# Fitting a nanobody to a nuclease A inhibitor family protein

An arginine juts from a helix beside a pair of leucines, placing a positive charge at the edge of a greasy patch. This site belongs to our target, a nuclease A inhibitor family protein from the Leptolyngbya group.

The target sequence: MQKKYQTQELVTLLQRLVEGLTWMSETDASLHVVYWDNSMVIKSSEQLLQQTQHPLTAVVGVEEVDQFFEPAVTEQDWFGEEEKETAARYRSLLSVLRQHLSHLKVYRVGEVEIDVYVLGRTEADSVVGIATQIVET

The starting binder, a 116-residue nanobody: QVQLQESGGGLVQAGGSLRLSCAASGNIDDDFLLGWYRQAPGKEREFVAGIYRSATVYADSVKGRFTISRDNAKNTVYLQMNSLKPEDTAVYYCAAEDFSRRAFYWGQGTQVTVSS

Co-folded model of the target and the binder:
């Protein structure tokens, strides 16, 4: 019971942290929380593609979490208070992910329209993370 | 509206300890993420620690040395800072994110200086 209860609190916190955030690429996409009780999802590209309903022939790439988040957490000189608050929310999101998840990686599925999954394992051996979409041409 | 007031900053030698307090007043409920950020001169404001209900989170640079806690009866958040290093020198800001109203509040900041 304790592991499931802690996982649910993590999911709730992640849902609150991503609410209203958008990932900026060539299109803006919302972020949403992922919770799957199948830990094999992050051990096999085939399992990830099946779980996310992508063709088994889709391209899967892996990226380090700090590299992926770097543009979102870095303040620029022109930032006003709204931009600084958004960066602070992304820093909080990244800290929560790193604190509570092991084997945290970014999985990129597709090529021009890329589905992005930031996933790790909980202590209860579930997969938790966030998903968004980016466009790279 | 939420007002945040930090206290407990000061000068301490490396290896020492400080305890920061943040008194929160106004319309606060359990759907707030309360926490601490810090900013050294010429650097970005960075996340230090946060608490949401029973969940705590820490930046890697402070994990194992700093502890965040809260006293719900007093609407006060604490940051216990142990094994302080010169690189911990910064202005420390209390912060509150109200998820229900999508608002973010900052305190005025308190200076922490760690001398070698």
């Amino acid at each position: 019971m304790q592991k499931k209860y802690q996982t649910q609190e993590l999911v709730t916190l992640l849902q609150r942290l991503v609410e209203g955030l958008t990932w900026m690429s060539e299109t803006d996409a919302s972020l949403h929380v992922v919770y799957w009780d199948n830990s094999m999802v992050i051990k096999s590209s085939e399992q990830l593609l099946q779980q996310t309903q992508h063709p088994l022939t889709a391209v899967v790439g892996v990226e380090e979490v700090d590299q992926f988040f770097e543009p979102a957490v870095t303040e620029q000189d022109w930032f006003g208070e709204e931009e600084k608050e958004t960066a602070a929310r992304y820093r909080s999101l990244l800290s929560v992910l790193r604190q509570h998840l092991s084997h945290l990686k970014v999985y990129r599925v597709g090529e021009v329209e890329i589905d992005v999954y930031v996933l790790g394992r909980t202590e209860a051996d579930s997969v938790v993370g966030i998903a968004t979409q980016i466009v790279e041409t | 509206q939420v007002q945040l007031q930090e206290s407990g900053g000061g000068l301490v030698q490396a290896g020492g300890s400080l305890r920061l307090s943040c008194a929160a007043s106004g319309n606060i409920d359990d759907d707030f993420l309360l926490g601490w950020y810090r900013q050294a001169p010429g650097k970005e404001r960075e996340f230090v620690a946060g608490i949401y209900r029973s969940a705590t989170v820490y930046a890697d640079s402070v994990k194992g040395r700093f502890t965040i806690s809260r006293d719900n009866a007093k609407n006060t958040v604490y940051l216990q800072m142990n094994s302080l290093k010169p690189e911990d020198t910064a202005v420390y800001y209390c912060a509150a994110e109200d998820f229900s109203r999508r608002a973010f509040y900052w305190g005025q900041g308190t200076q922490v200086t760690v001398s070698s």

Numbering runs sequentially along each chain, with no antibody scheme. All three of the nanobody's binding loops (CDR1, CDR2 and CDR3) meet the target, as does part of its framework. Each round mutates the best design so far, called the parent. Every structure here, and every gain, loss or tie, is a computed estimate and not a measurement.

## Round 1: Positions 55 and 56

What happens when CDR2 takes A to L at position 55 and T to E at position 56? The alanine has no lasting contact with the target, while the threonine's backbone hydrogen-bonds to target H100.

The pair is predicted to boost binding and is carried forward. L55 rests against target E9, L10 and L13, and E56 keeps the backbone bond, although framework Y37 loses its hydrogen bond to target A88. Leucine filling a hydrophobic gap is a plausible explanation, but this round cannot separate the mutations.

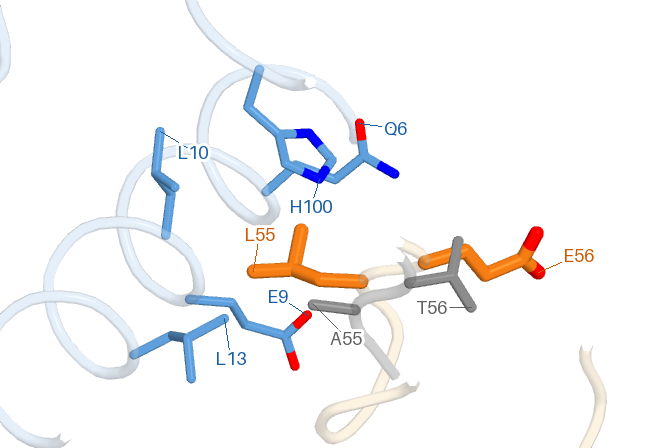
A to L at position 55 and T to E at position 56 near target E9, L10, L13 and H100, with old side chains gray, new ones orange and target residues blue. The close-ups each come from a single predicted structure, whose polar contacts are dashed; a bond that most other predictions lack is treated as absent in the text.

## Round 2: Positions 53, 55 and 102

How does the parent respond to R to L at position 53, L to H at position 55 and R to K at position 102? R53 grazes target E9 and T12, and L55 lies against E9, L10 and L13. In CDR3, R102 leans on target E19 and bonds to its backbone, close to the like charge of R89.

Predicted affinity decreases sharply, and no reliable binding pose emerges. Polar histidine may suit the leucine patch poorly, though any of the three could contribute.

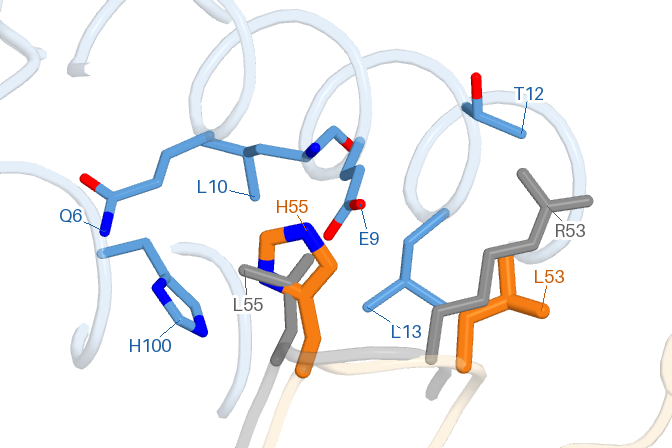
L to H at position 55 and R to L at position 53, with target E9, L10, T12 and L13.

## Round 3: Positions 52, 54 and 56

What about Y to I at position 52, S to V at position 54 and E to D at position 56, all in CDR2? Y52 touches target L13, S54 hydrogen-bonds to E9 through both backbone and side chain, and E56 has its backbone bond to H100.

This combination is computed to be strongly unfavorable. The complex is too uncertain to read, but losing the serine hydroxyl or the tyrosine ring could be responsible.

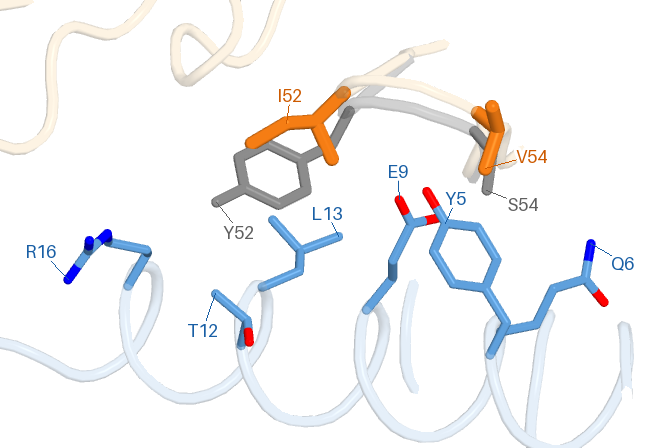
Y to I at position 52 and S to V at position 54, overlaid on the parent's pose near target E9, T12, L13 and R16.

## Round 4: Position 99

What does F to H at position 99 do? This CDR3 phenylalanine nestles among target L13, R16 and L17.

The mutation is predicted to diminish binding greatly, leaving no trustworthy pose. Histidine is also a flat ring, but smaller and more polar, so it is probably a poor partner for the leucines and the hydrocarbon stem of the arginine.

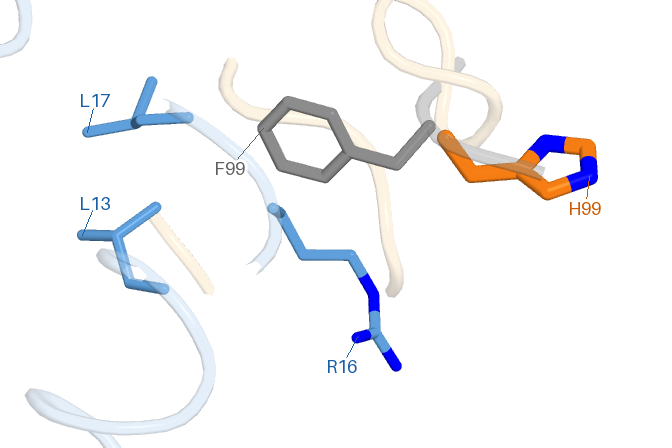
F to H at position 99 beside target L13, R16 and L17.

## Round 5: Position 55

How does L to S at position 55 fare on its own? The parent's leucine covers target E9, L10 and L13.

Predicted affinity decreases steeply, and the nanobody cannot be placed with confidence. This time position 55 alone is responsible, likely because a short, polar serine cannot shield the target's leucines from water.

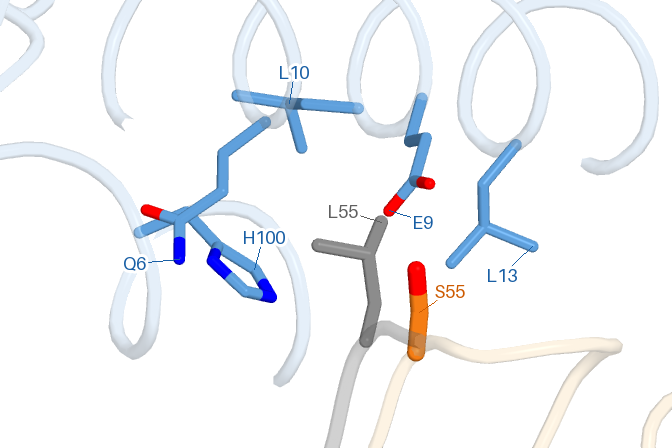
L to S at position 55, with target E9, L10, L13 and H100.

## Round 6: Position 102

What follows from R to P at position 102? The arginine touches target E19 and bonds to its backbone, but also sits near positively charged R89.

Predicted affinity is essentially unchanged, and the parent stays. Proline makes no persistent contact with the target. Perhaps losing the E19 interaction is offset by relieving the repulsion from R89.

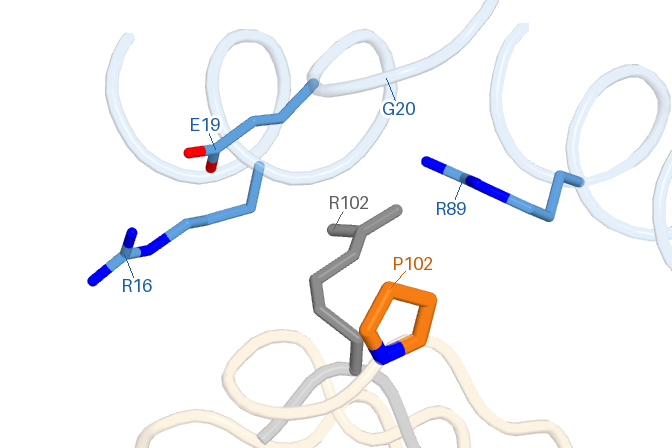
R to P at position 102 near target R16, E19, G20 and R89.

## Round 7: Position 55

What if a charge enters CDR2, with L to D at position 55? Again, the outgoing leucine lies against target E9, L10 and L13.

The swap is computed to be highly unfavorable. D55 forms a hydrogen bond to target H100, but the leucine's packing is gone and binder E56 loses its own bond to H100. A negative charge probably sits badly beside leucines and acidic E9, and the new bond does not appear to cover the cost.

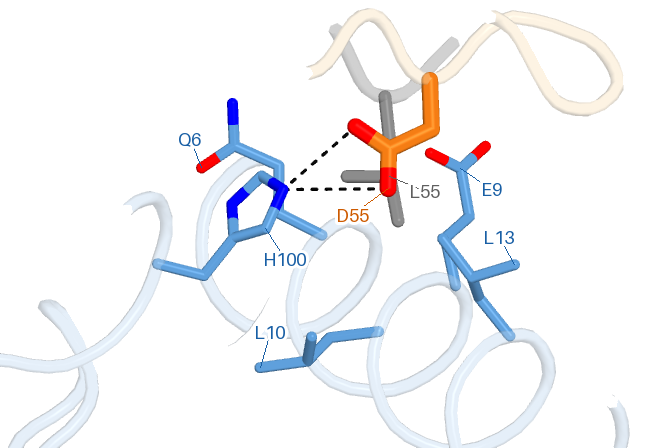
L to D at position 55 among target E9, L10, L13 and H100.

## Round 8: Positions 54, 57 and 102

Where do S to T at position 54, V to S at position 57 and R to H at position 102 lead? S54 hydrogen-bonds to target E9, V57 in CDR2 rests on S95, V96 and Q99, and R102 reaches E19.

Together they are predicted to boost binding, and this design becomes the parent. T54 preserves the bonds to target E9, S57 settles against Q99 and H100, and H102 only brushes R89. Threonine keeps a hydroxyl, and the smaller serine may let CDR2 seat more comfortably, but no single mutation can claim the gain.

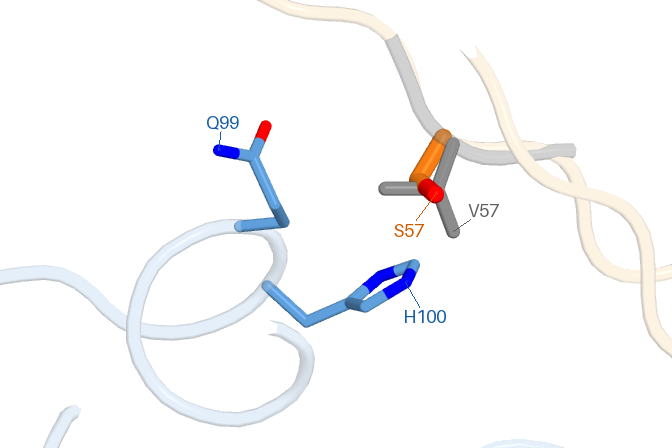
V to S at position 57 beside target Q99 and H100, with the old binder overlaid on the new pose.

## Round 9: Positions 54, 55 and 57

What comes of restoring three starting residues, with T to S at position 54, L to A at position 55 and S to V at position 57? In this parent, T54 and the L55 backbone bond to target E9. L55 also touches E9, L10 and H100, while S57 meets Q99 and H100.

Predicted affinity decreases. V57 returns to target S95 and V96, but A55 holds no contact and S54 only skims E9. Serine bonds to E9 in the starting design, so its looser contact here may reflect a shift of the whole loop.

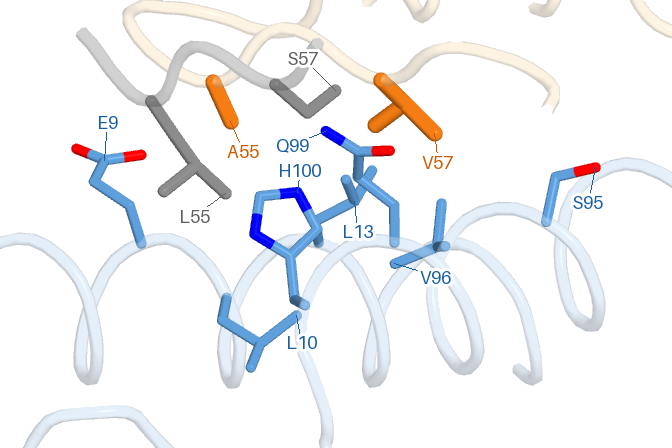
L to A at position 55 and S to V at position 57, with target E9, L10, S95, V96, Q99 and H100.

## Round 10: Positions 54 and 104

How do T to I at position 54 and F to M at position 104 play out? T54 bonds to target E9, while F104 in CDR3 makes only glancing contact with S92.

The pair is computed to be unfavorable. I54 lies against target Y5 and E9, M104 meets A88, and binder R53 gains a salt bridge to E9. These additions may not repay the hydrogen bonds lost at position 54, though the methionine could share the blame.

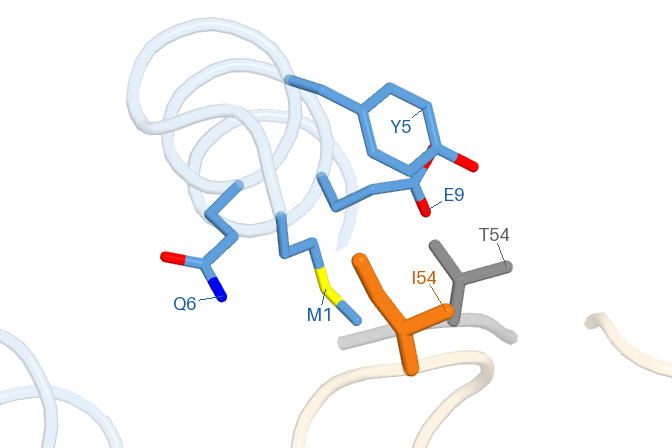
T to I at position 54 near target Y5, Q6 and E9.

## Round 11: Positions 54 and 104

And what of polar replacements, T to H at position 54 and F to R at position 104? The same contacts are at stake, with target E9 and, faintly, S92.

A large decrease in predicted affinity follows, with no dependable pose. Histidine may be too bulky to mimic threonine, and arginine may be repelled by target R89, but both ideas are conjecture.

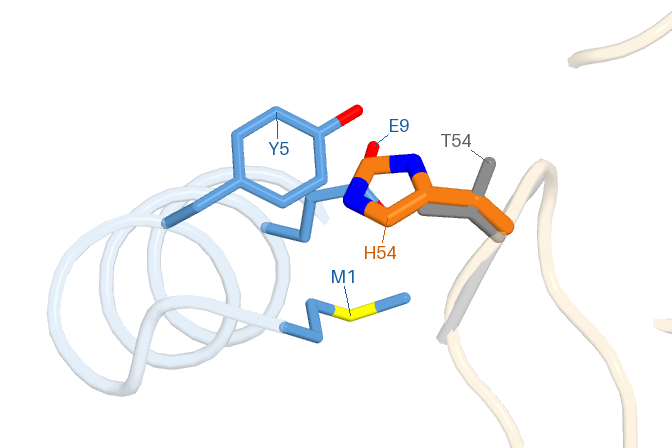
T to H at position 54, overlaid on the parent's pose by target M1, Y5 and E9.

## Round 12: Positions 52 and 57

What do amides bring to CDR2, through Y to N at position 52 and S to Q at position 57? Y52 leans on target L13, and S57 on Q99 and H100.

They are predicted to diminish binding severely, and no convincing complex remains to explain why. Asparagine may leave L13 uncovered, or glutamine may be too long for a spot that accommodates serine and valine.

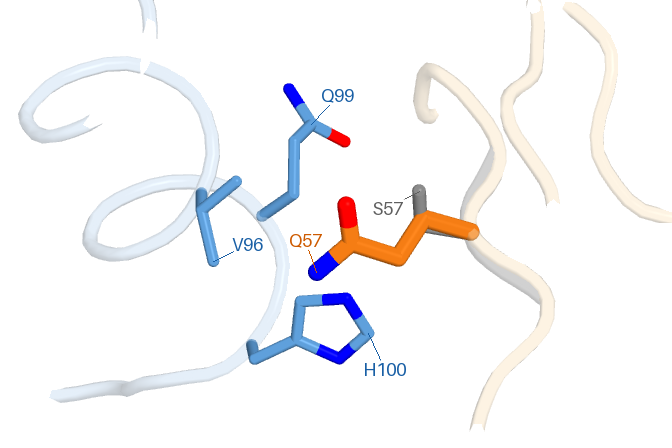
S to Q at position 57, overlaid on the parent's pose near target V96, Q99 and H100.

## Round 13: Position 102

What is the effect of H to R at position 102, a return to the starting residue? The histidine only just reaches target R89.

Predicted affinity increases, making this the new parent. R102 bonds to the backbone of target E19, forms a salt bridge with its side chain and lies against R89 despite their like charges. Binder L55 also picks up target Q6. The salt bridge, absent in the earlier parent, may explain why arginine helps here yet only ties with proline in round 6.

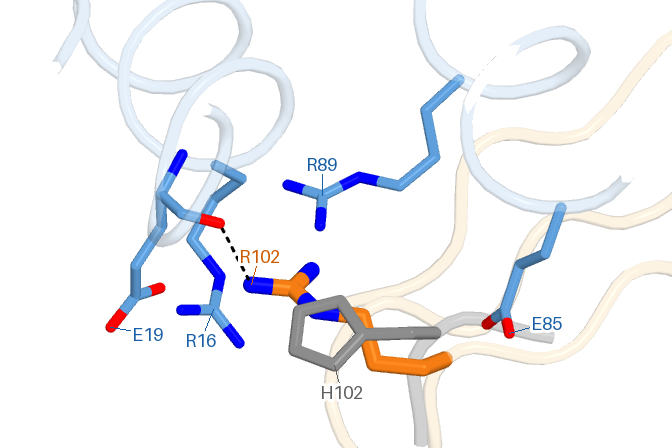
H to R at position 102, with target R16, E19, E85 and R89.

## Round 14: Positions 33 and 54

How does the interface take L to W at position 33 and T to W at position 54? L33, in CDR1, touches target L13, and T54 bonds to E9.

The result is computed to be very unfavorable, and the pose becomes uncertain. Either tryptophan could crowd the target's helix, and the threonine hydroxyl is lost as well.

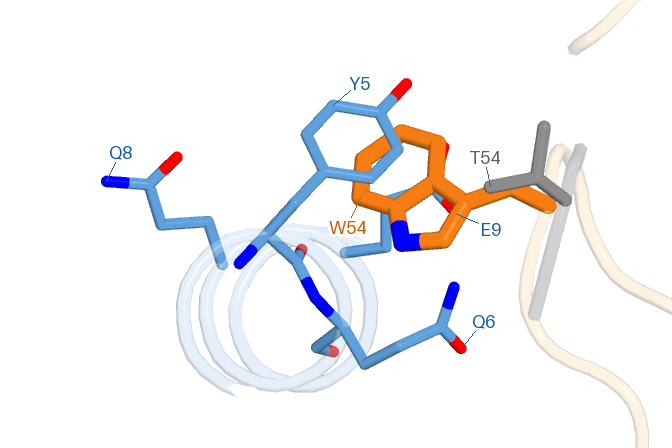
T to W at position 54, overlaid on the parent's pose beside target Y5, Q6, Q8 and E9.

## Round 15: Position 31

What changes with D to F at position 31? This CDR1 aspartate forms a salt bridge with target R16.

The mutation is predicted to diminish binding dramatically, with no credible pose. Aromatic rings can stack on arginine, but here the charge pairing seems to matter more.

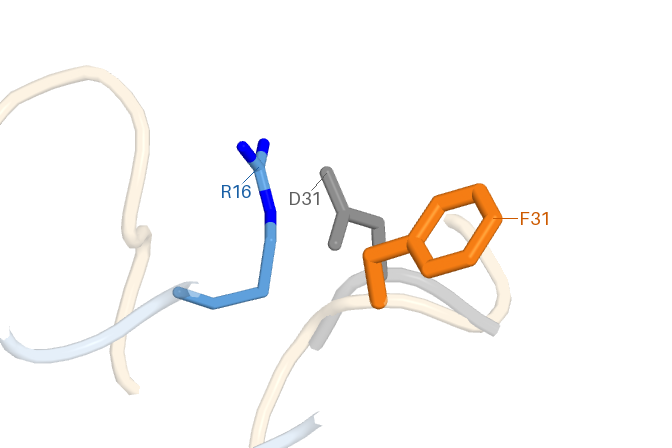
D to F at position 31, overlaid on the parent's pose next to target R16.

## Round 16: Position 104

What does F to M at position 104 do by itself? In the current parent, the ring rests on target A88 and R89.

Predicted affinity decreases. M104 finds no stable contact, and although binder S57 gains a hydrogen bond to target H100, L33 loses touch with target L13 and E97 loses its bond to target S92. The rigid ring may brace the interface in a way that flexible methionine cannot.

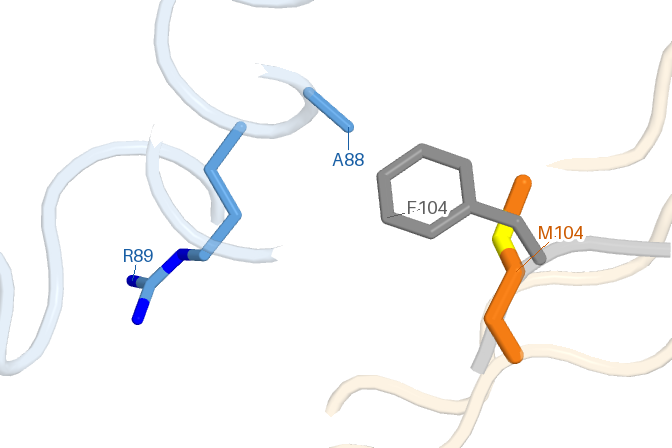
F to M at position 104 beside target A88 and R89.

## What this target wants

The best design overall comes from round 13: QVQLQESGGGLVQAGGSLRLSCAASGNIDDDFLLGWYRQAPGKEREFVAGIYRTLESYADSVKGRFTISRDNAKNTVYLQMNSLKPEDTAVYYCAAEDFSRRAFYWGQGTQVTVSS

It differs from the start only in CDR2, which now carries T54, L55, E56 and S57. Its predicted binding is far better than the starting design's, and the modelled interface is moderately confident.

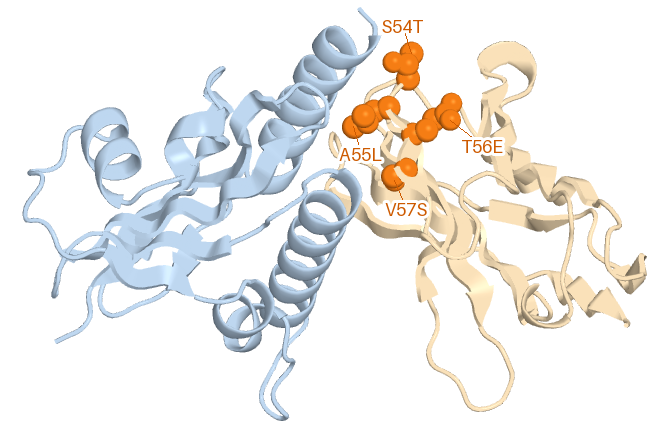
The final complex, with the target pale blue, the binder pale orange and side chains that differ from the start as orange spheres.

The predictions favor hydrophobic cover for target L10, L13 and L17. The clearest evidence is for leucine at binder position 55 and phenylalanine at 99. L33 and Y52 also touch this patch, though neither is tested alone. Against target A88 and R89, position 104 does better with phenylalanine than methionine.

Around that core, they favor matched polar partners: aspartate at 31 for target R16, and arginine at 102 when it can form a salt bridge with E19. Small hydroxyl-bearing residues, threonine at 54 by target E9 and serine at 57 by Q99 and H100, are favored as a pair. E56 has no demonstrated benefit of its own.

The predictions argue against polar residues at 55 or 99, against removing the charge at 31 and, more tentatively, against bulk at 54. A new contact may not be worth having if it costs the packing or hydrogen bonds already in place.